Designing a minibinder against a YkgJ family cysteine cluster protein

The starting design is an 88-residue helical minibinder that lays its third and fourth helices against the target, a YkgJ family cysteine cluster protein from the TACK group. All structures and binding effects here come from computation rather than experiment.

Target: MRCPPGCHLCCLNTRMPLTRGDVKRITSLGYDPGEFAVRDERGILRLRNVGGRCYFLRDGRCSIYESRPLGCRAYPVVWDPERGACVKDPECPGELEAGEFVEMCAMALRVVEELGLGPTPSAWRGGPPSRRRTPGRSRRAP

Starting design: GEEELEKKFIEELEKRFEGYDEFDYEKTFKILKDFFSNNGINLSDKTLEKAVKILKWLFERYPPEEARFYAPRILAPFALFVKKLQAQ

Predicted complex (target, then binder):
């Protein structure tokens, strides 16, 4: 993926969710979860912002780039819950190749699954058809 | 429009995954390769392998009925994305 030089738009006003693996990995670097994470109203841990900037944004760079949260590695590919699909965030000016999109989508799906949300029926309205037997009530001609 | 093409891709993929209950790498690879090539989308084998890995992950986590429903809906937006890249 190619980003414009010096771009850090993804680190401004971030709401990136954190998996348990993300928290463990970042804590192992010596950081305190109370400093870099906040819980939202649904109990999902997310990156903390300080003055509209990600806690880890230092001098226009991510200070933990090699240990970024999984969702940050997937960005600009994000899971769109309304479509039930991966999409590229149009606000990111970076360019992607097909192989990168697929790989980043896999990471985005892992984030959704690890948060306990999964690709769910709400993301795909109605979900797979029920396999229950037809009610014994009425049948219409085909 | 893009919405109509996405629906067409989903329907084609649903048909290709009918009765597909257990993940099989070679069968999945062939399904994807045939789908993309029939729709004029050229992907390297390396990219196809990455897509197969997503489907492996999916079939390992969900019952086959659900995985067969989800796989087309994950793959169709990817197919649209690649068609847009090739149109540039």
């Amino acid at each position: 993926m190619r980003c414009p030089p010096g771009c850090h738009l993804c680190c401004l006003n971030t709401r990136m969710p954190l998996t348990r693996g993300d928290v463990k990995r970042i804590t192992s670097l010596g950081y305190d979860p109370g400093e870099f994470a906040v819980r939202d109203e649904r109990g999902i841990l997310r990156l903390r912002n300080v003055g509209g900037r990600c806690y880890f944004l230092r001098d226009g760079r991510c200070s933990i780039y090699e240990s970024r949260p999984l969702g940050c590695r997937a960005y600009p590919v994000v899971w769109d819950p309304e479509r039930g699909a991966c999409v590229k965030d149009p606000e990111c000016p970076g360019e992607l190749e097909a192989g990168e999109f697929v790989e980043m989508c896999a990471m985005a799906l892992r984030v959704v699954e690890e948060l306990g949300l999964g690709p769910t029926p709400s993301a795909w309205r109605g979900g797979p058809p029920s396999r229950r037997r037809t009610p014994g009530r009425s049948r219409r001609a085909p | 429009g893009e919405e109509e093409l996405e629906k067409k891709f989903i329907e084609e993929l649903e048909k290709r995954f009918e009765g597909y209950d257990e993940f099989d790498y070679e069968k999945t690879f062939k399904i994807l390769k045939d789908f993309f090539s029939n729709n004029g989308i050229n992907l390297s084998d390396k990219t196809l392998e990455k897509a197969v890995k997503i489907l492996k992950w999916l079939f390992e986590r969900y019952p086959p009925e659900e995985a067969r429903f989800y796989a087309p809906r994950i793959l169709a937006p990817f197919a649209l994305f690649v068609k847009k890249l090739q149109a540039q």

On binder helix 3, T47, K50, I54, W57 and R61 follow a target helix from A98 to E113, with salt bridges to target E103 and E113. From helix 4, F78 and F81 meet the hydrophobic patch around target F101, while F69, Y70 and R73 gather around target W124. Each trial mutates the template, meaning the best design so far.

1. V82I, in helix 4, comes out behind in the prediction. V82 rests against target A98, and with isoleucine the model finds no reliable placement for the binder. The extra methyl group may crowd this spot.

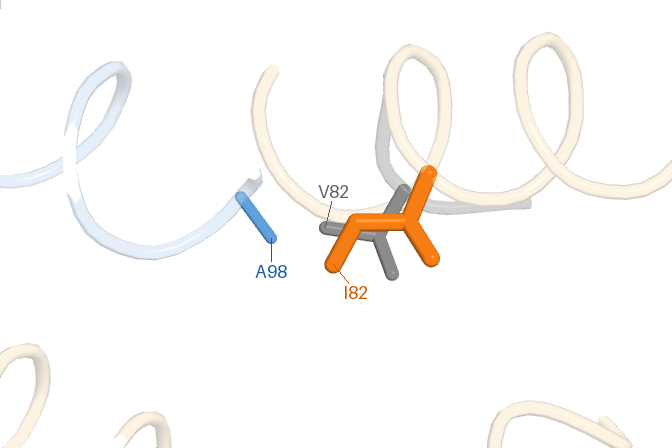
V82I beside target A98, with the old side chain in gray, the new one in orange and the target in blue. Here and below, any dashes link polar atoms that lie close in one sampled model; only those that persist from model to model count as bonds in the text.

2. G1N leaves the prediction about where it was. Neither glycine nor asparagine at the binder's N-terminus makes a lasting contact with the target, and the template keeps G1.

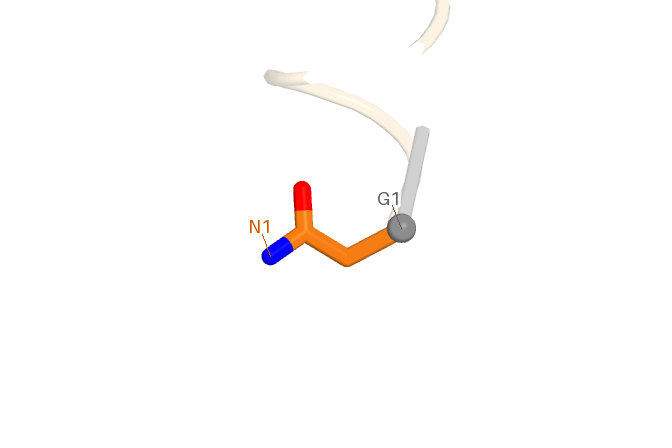
G1N, with no target residue near enough to draw.

3. With E65A, in helix 4, the design is about as likely to bind, by the model. E65 only grazes target P128 and P129, and alanine has no stable contact. The binder shifts: I54 reaches target C105 and I74 reaches target W79, while F69 leaves target G127 and P128. These changes may cancel, and the mutation is not kept.

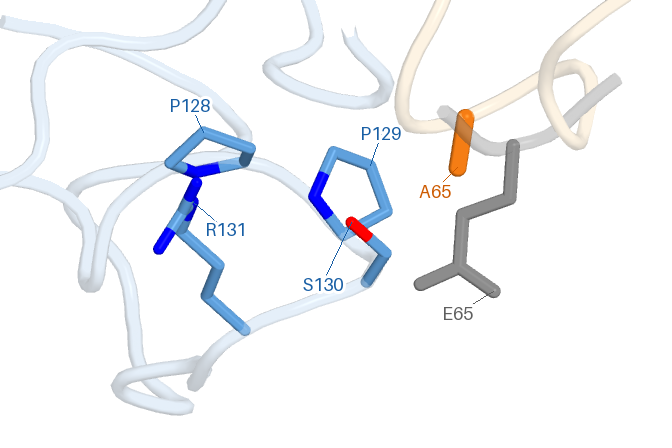
E65A near target P128, P129, S130 and R131.

4. The helix 3 mutation K50I makes binding less likely, by the model. Lysine does two jobs here, laying its carbon chain on target V102 and pairing its charge with target E103. Isoleucine cannot form that salt bridge, which may be why the variant has no dependable pose. K50 stays.

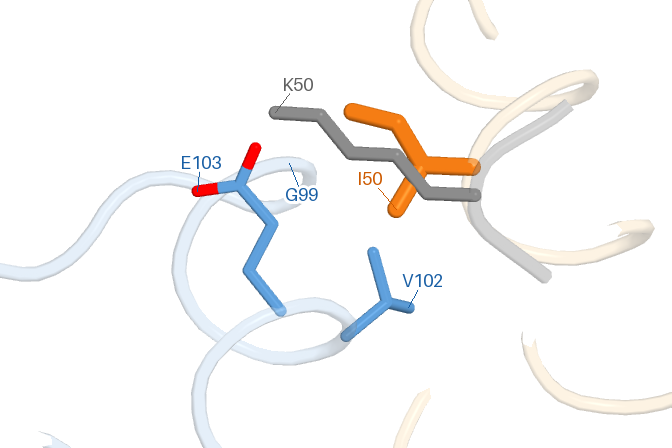
K50I with target G99, V102 and E103.

5. R73E and F81Q together fall far behind in the prediction. In the template, R73 lies against target W124, and F81 against target L96 and F101. The mutations reverse a charge and replace a hydrophobic ring with a polar amide, and the model can no longer place the binder with confidence. Either could be responsible, and both are dropped.

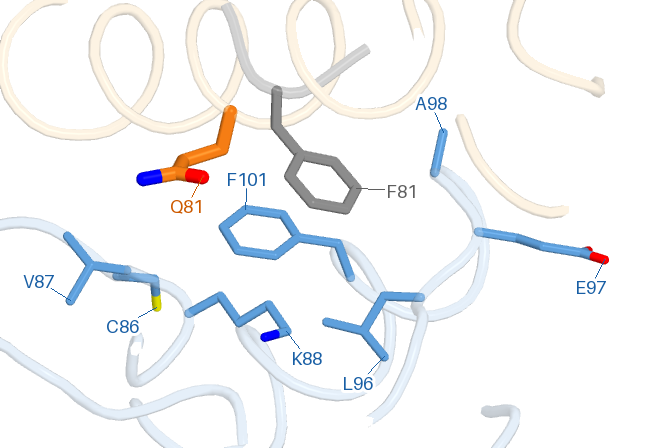
F81Q among target residues including K88, L96 and F101.

6. Y62L with F69Y is less likely to bind, by the model. Y62, in the loop before helix 4, touches target P119, and F69 meets target W124, G127 and P128. The variant's pose is too uncertain to show whether the lost ring, the added hydroxyl or their combination matters. The template stands.

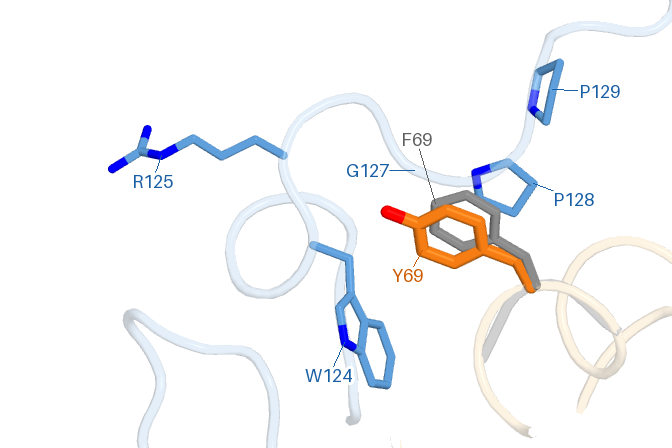
F69Y near target W124, G127 and P128, with the variant laid onto the earlier design's pose.

7. T47W and L85F put the design far behind in the prediction. T47 and L85 sit against neighboring target residues, A98 and E97 respectively. Larger rings may overfill this end of the interface, although no trustworthy pose emerges to confirm it. Neither is retained.

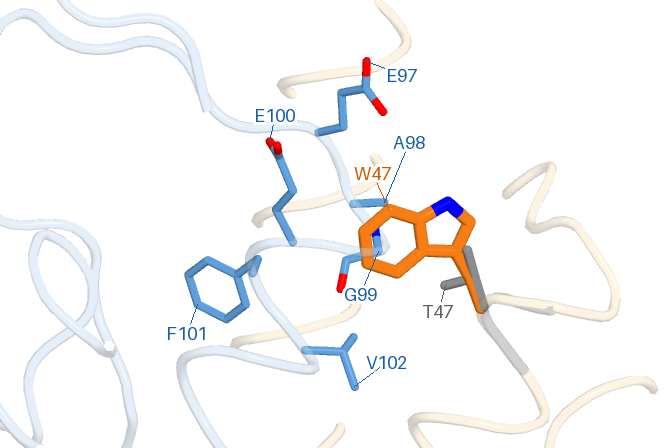
T47W near target E97, A98 and G99, with the variant laid onto the earlier design's pose.

8. T47I and E66F come out about level with the template in the prediction. I47 only brushes target A98 and G99, while F66 settles on target W124, where E66 merely skimmed target P128. The binder shifts, gaining contacts such as Y70 with target W79 and losing others such as V82 with target A98. The exchange appears even, and the template is unchanged.

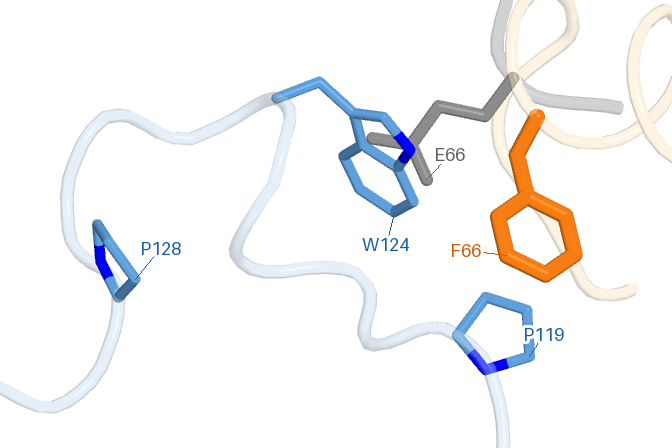
E66F with target P119, W124 and P128.

9. S37E with I54L is far more likely to bind, by the model. Position 37, in helix 2, has no lasting target contact before or after. I54 touched target V102 and A106, whereas L54 lies against target C105, A106 and L109, and I74 now reaches target W79. Leucine branches farther from the backbone than isoleucine and may fit this hydrophobic helix face better. The contacts point to I54L, though the trial does not isolate it. Both mutations enter the template.

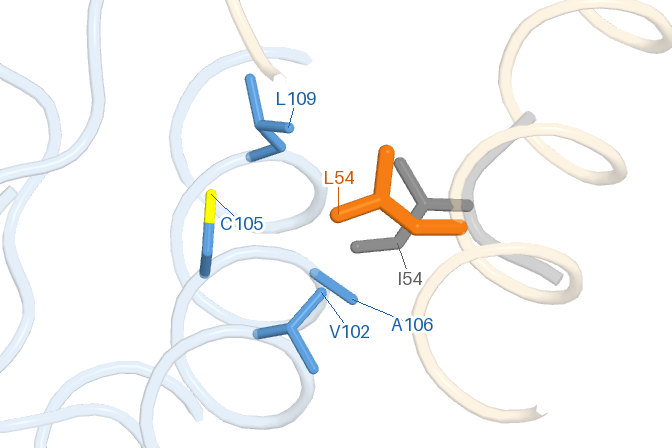
I54L with target V102, C105, A106 and L109.

10. F9Y and Y62L make little difference to the prediction. Position 9, in helix 1, stays off the target, and position 62 trades a glancing contact with target E113 for one with target P121. L54 moves from target L109 toward V102, and F69 and V82 lose contacts. This template seems not to need a ring at 62, but neither mutation is adopted.

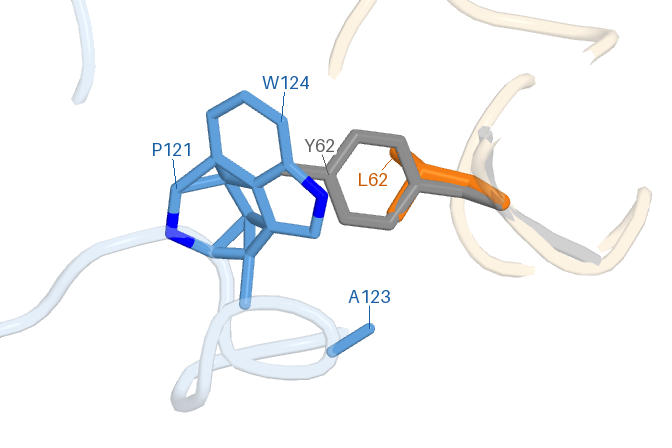
Y62L near target P121, A123 and W124, with the old binder laid onto the new pose.

11. Y20L, in a loop, and K56R, in helix 3, roughly tie with the template in the prediction. Neither position engages the target in either form, which probably explains the tie. They are not carried forward.

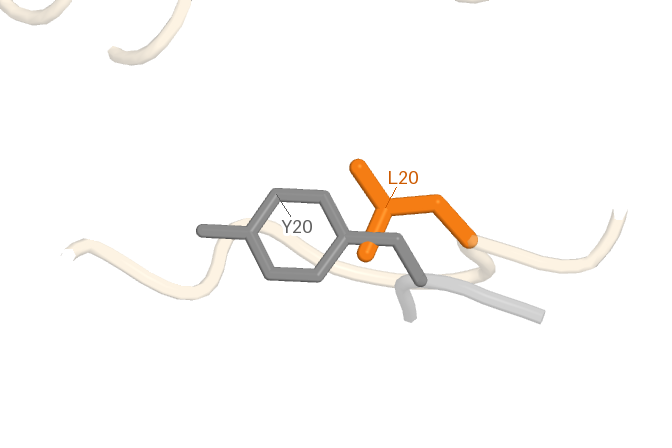
Y20L, with no target residue within drawing range.

12. By the model, T47S with A51E is much less likely to bind. T47 sits on target A98 and G99, and A51 lies just within reach of target V102. Serine gives up a methyl group, while glutamate brings bulk and charge beside a hydrophobic side chain. The latter is a plausible cause, but the variant cannot be reliably placed, and both mutations are discarded.

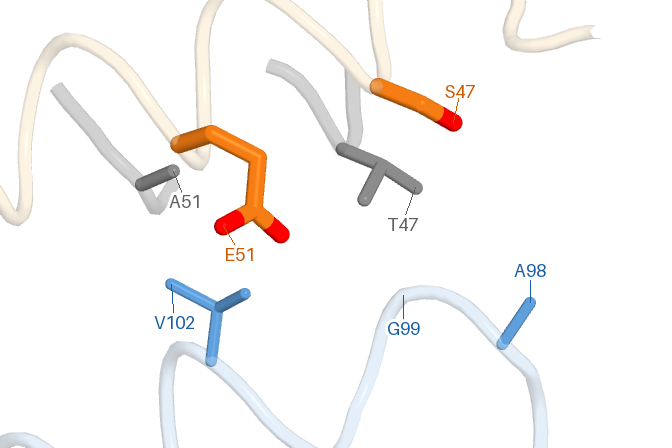
T47S and A51E with target A98, G99 and V102.

13. K30N, in helix 2, comes out neither ahead nor behind in the prediction. Neither side chain holds a contact with the target. Elsewhere Y70 picks up target P128 without evident benefit, and K30 remains.

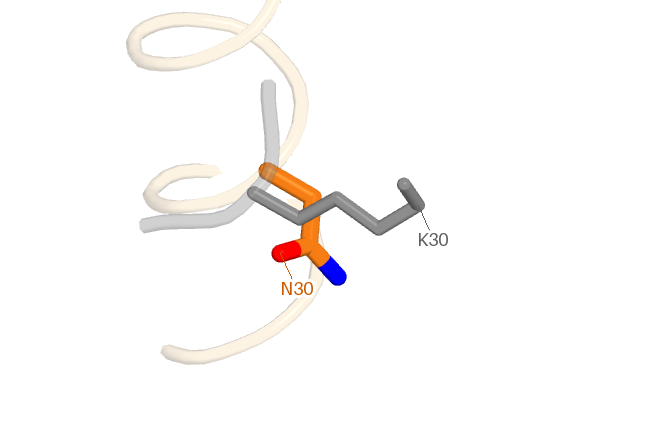
K30N, with no target residue close enough to show.

14. R61D and Y70F come out far behind in the prediction. R61 formed a salt bridge with target E113, and aspartate instead puts a negative charge near that glutamate. F70 keeps target W124 but exchanges target P119 for T120 and P121. L54 also loses target C105, and I74 loses target W79. Charge repulsion is the likeliest explanation, though Y70F may contribute. Neither is kept.

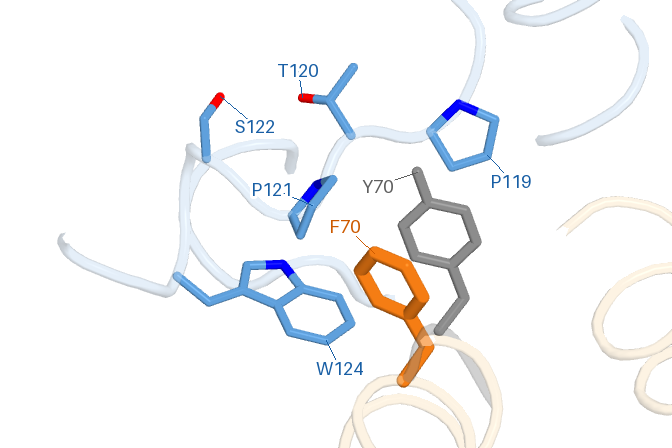
Y70F with target P119, T120, P121 and W124.

15. F81H alone makes the design much less likely to bind, by the model. Phenylalanine covered target L96 and F101. Histidine still touches target F101 and hydrogen bonds to the backbone of target L96, while the contacts of T47 and L54 rearrange. The new bond apparently cannot make up for a smaller, more polar ring in a hydrophobic patch, so F81 stays.

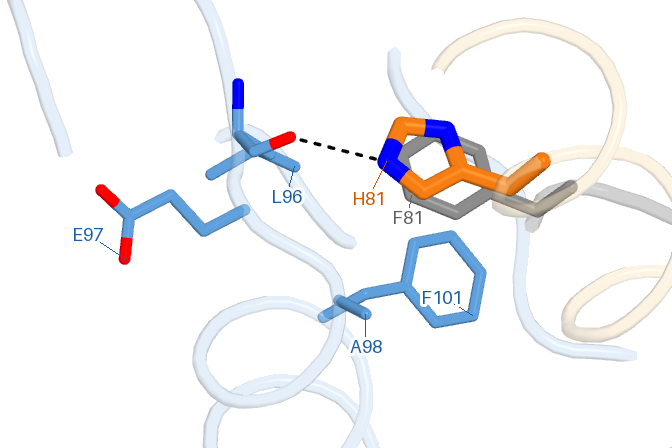
F81H with target L96, E97, A98 and F101.

16. The prediction is essentially unchanged by Y25D with F69Y. Position 25, in helix 2, has no stable target contact either way. Y69 keeps the phenylalanine's contact with target W124 and adds target P128 and P129, so extra contact with this loop need not help. The template stays as it is.

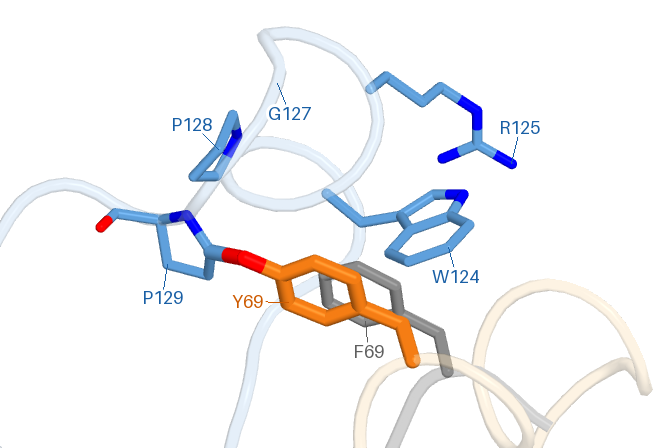
F69Y with target W124, P128 and P129.

17. F69E is about as likely to bind as the template, by the model. Glutamate gives up target W124 and only skims target P121 and S122. Y70 moves from target W124 to T120, and F81 and V82 lose target L96 and A98 respectively. Position 69 appears tolerant, since even swapping a ring for a charge costs little. F69 is retained.

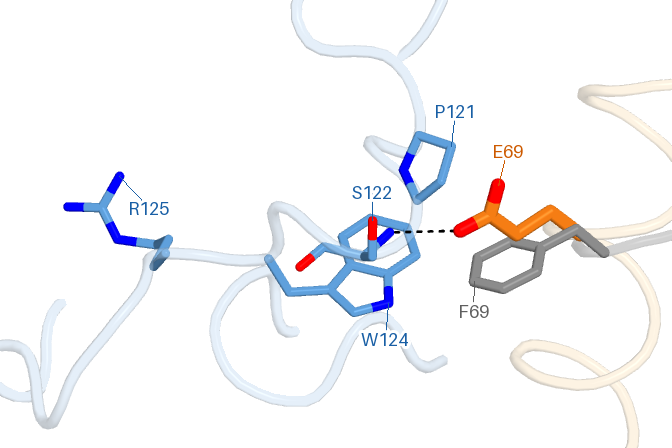
F69E with target P121, S122, W124 and R125.

18. With W57Y and L85R, the design drops far behind in the prediction. W57 spanned target L109 and E113. Tyrosine meets target R110 and hydrogen bonds to target E113, but leaves target L109, while L54 loses target C105 and L109. R85 replaces leucine's contact with target E97 by a hydrogen bond to the backbone of target L96. Polar bonds seem a poor trade for packing here, though the two effects cannot be separated. Both mutations are dropped.

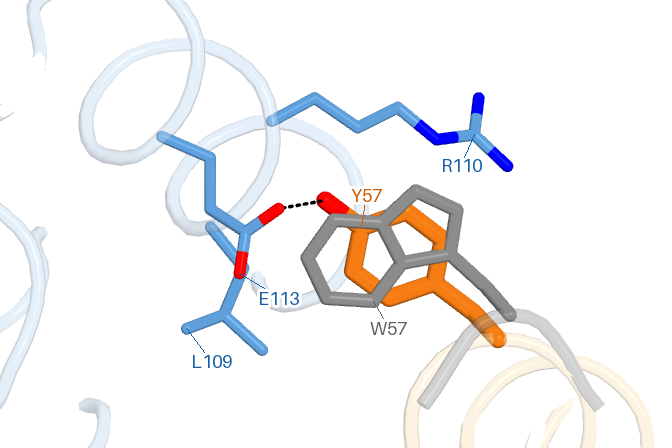
W57Y with target L109, R110 and E113.

19. P77V, in helix 4, comes out ahead in the prediction. Proline touched target A85, and valine reaches target R83 as well. Y70 gains target W79 and G84, and L54 gains target V102, while V82 leaves target A98. Valine may help through its added packing, or by restoring the backbone NH that proline lacks within a helix. The mutation joins the template.

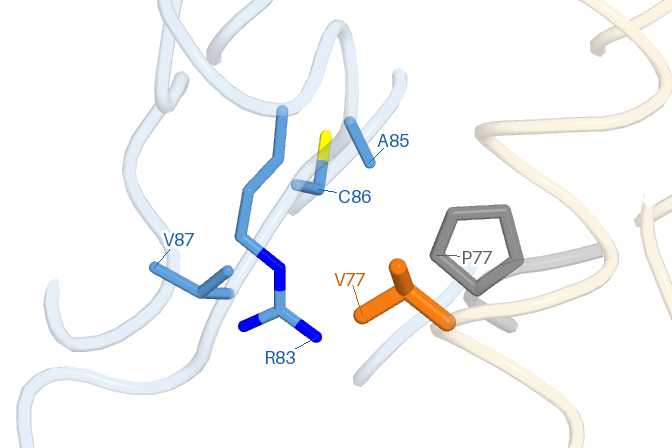
P77V with target R83, A85, C86 and V87.

The best design overall carries S37E, I54L and P77V. It is far more likely to bind than the starting design, by the model, and its interface is predicted with confidence.

Final design: GEEELEKKFIEELEKRFEGYDEFDYEKTFKILKDFFENNGINLSDKTLEKAVKLLKWLFERYPPEEARFYAPRILAVFALFVKKLQAQ

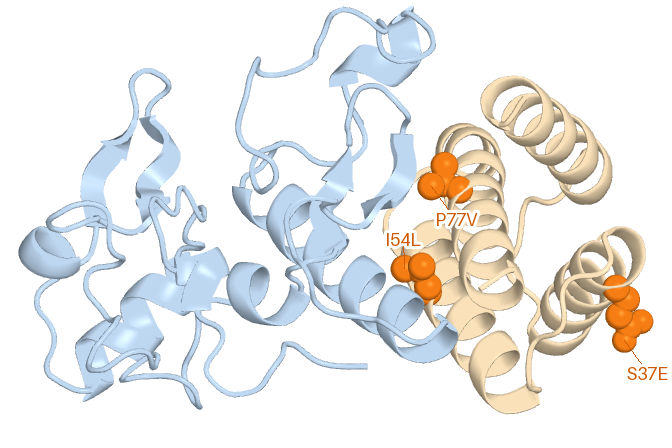
The final complex, with the target in pale blue, the binder in pale orange and the side chains changed from the start as orange spheres.

Against this target, the predictions favor a hydrophobic center: F78 and F81 around target F101, leucine at 54 on target V102, C105 and A106, and tryptophan at 57 over target L109. Beside it, they prefer valine to proline at 77, with Y70 and I74 against target W79. They also favor keeping positive side chains at 50 and 61, opposite target E103 and E113. Position 69 and the tested positions away from the interface appear more forgiving.

The predictions disfavor a polar residue at 81 and isoleucine at 50 or 82. With less certainty, because the mutations came in pairs, they also argue against acidic residues at 51 or 61, large rings at 47 and 85, and giving up packing at 57 and 85 for hydrogen bonds.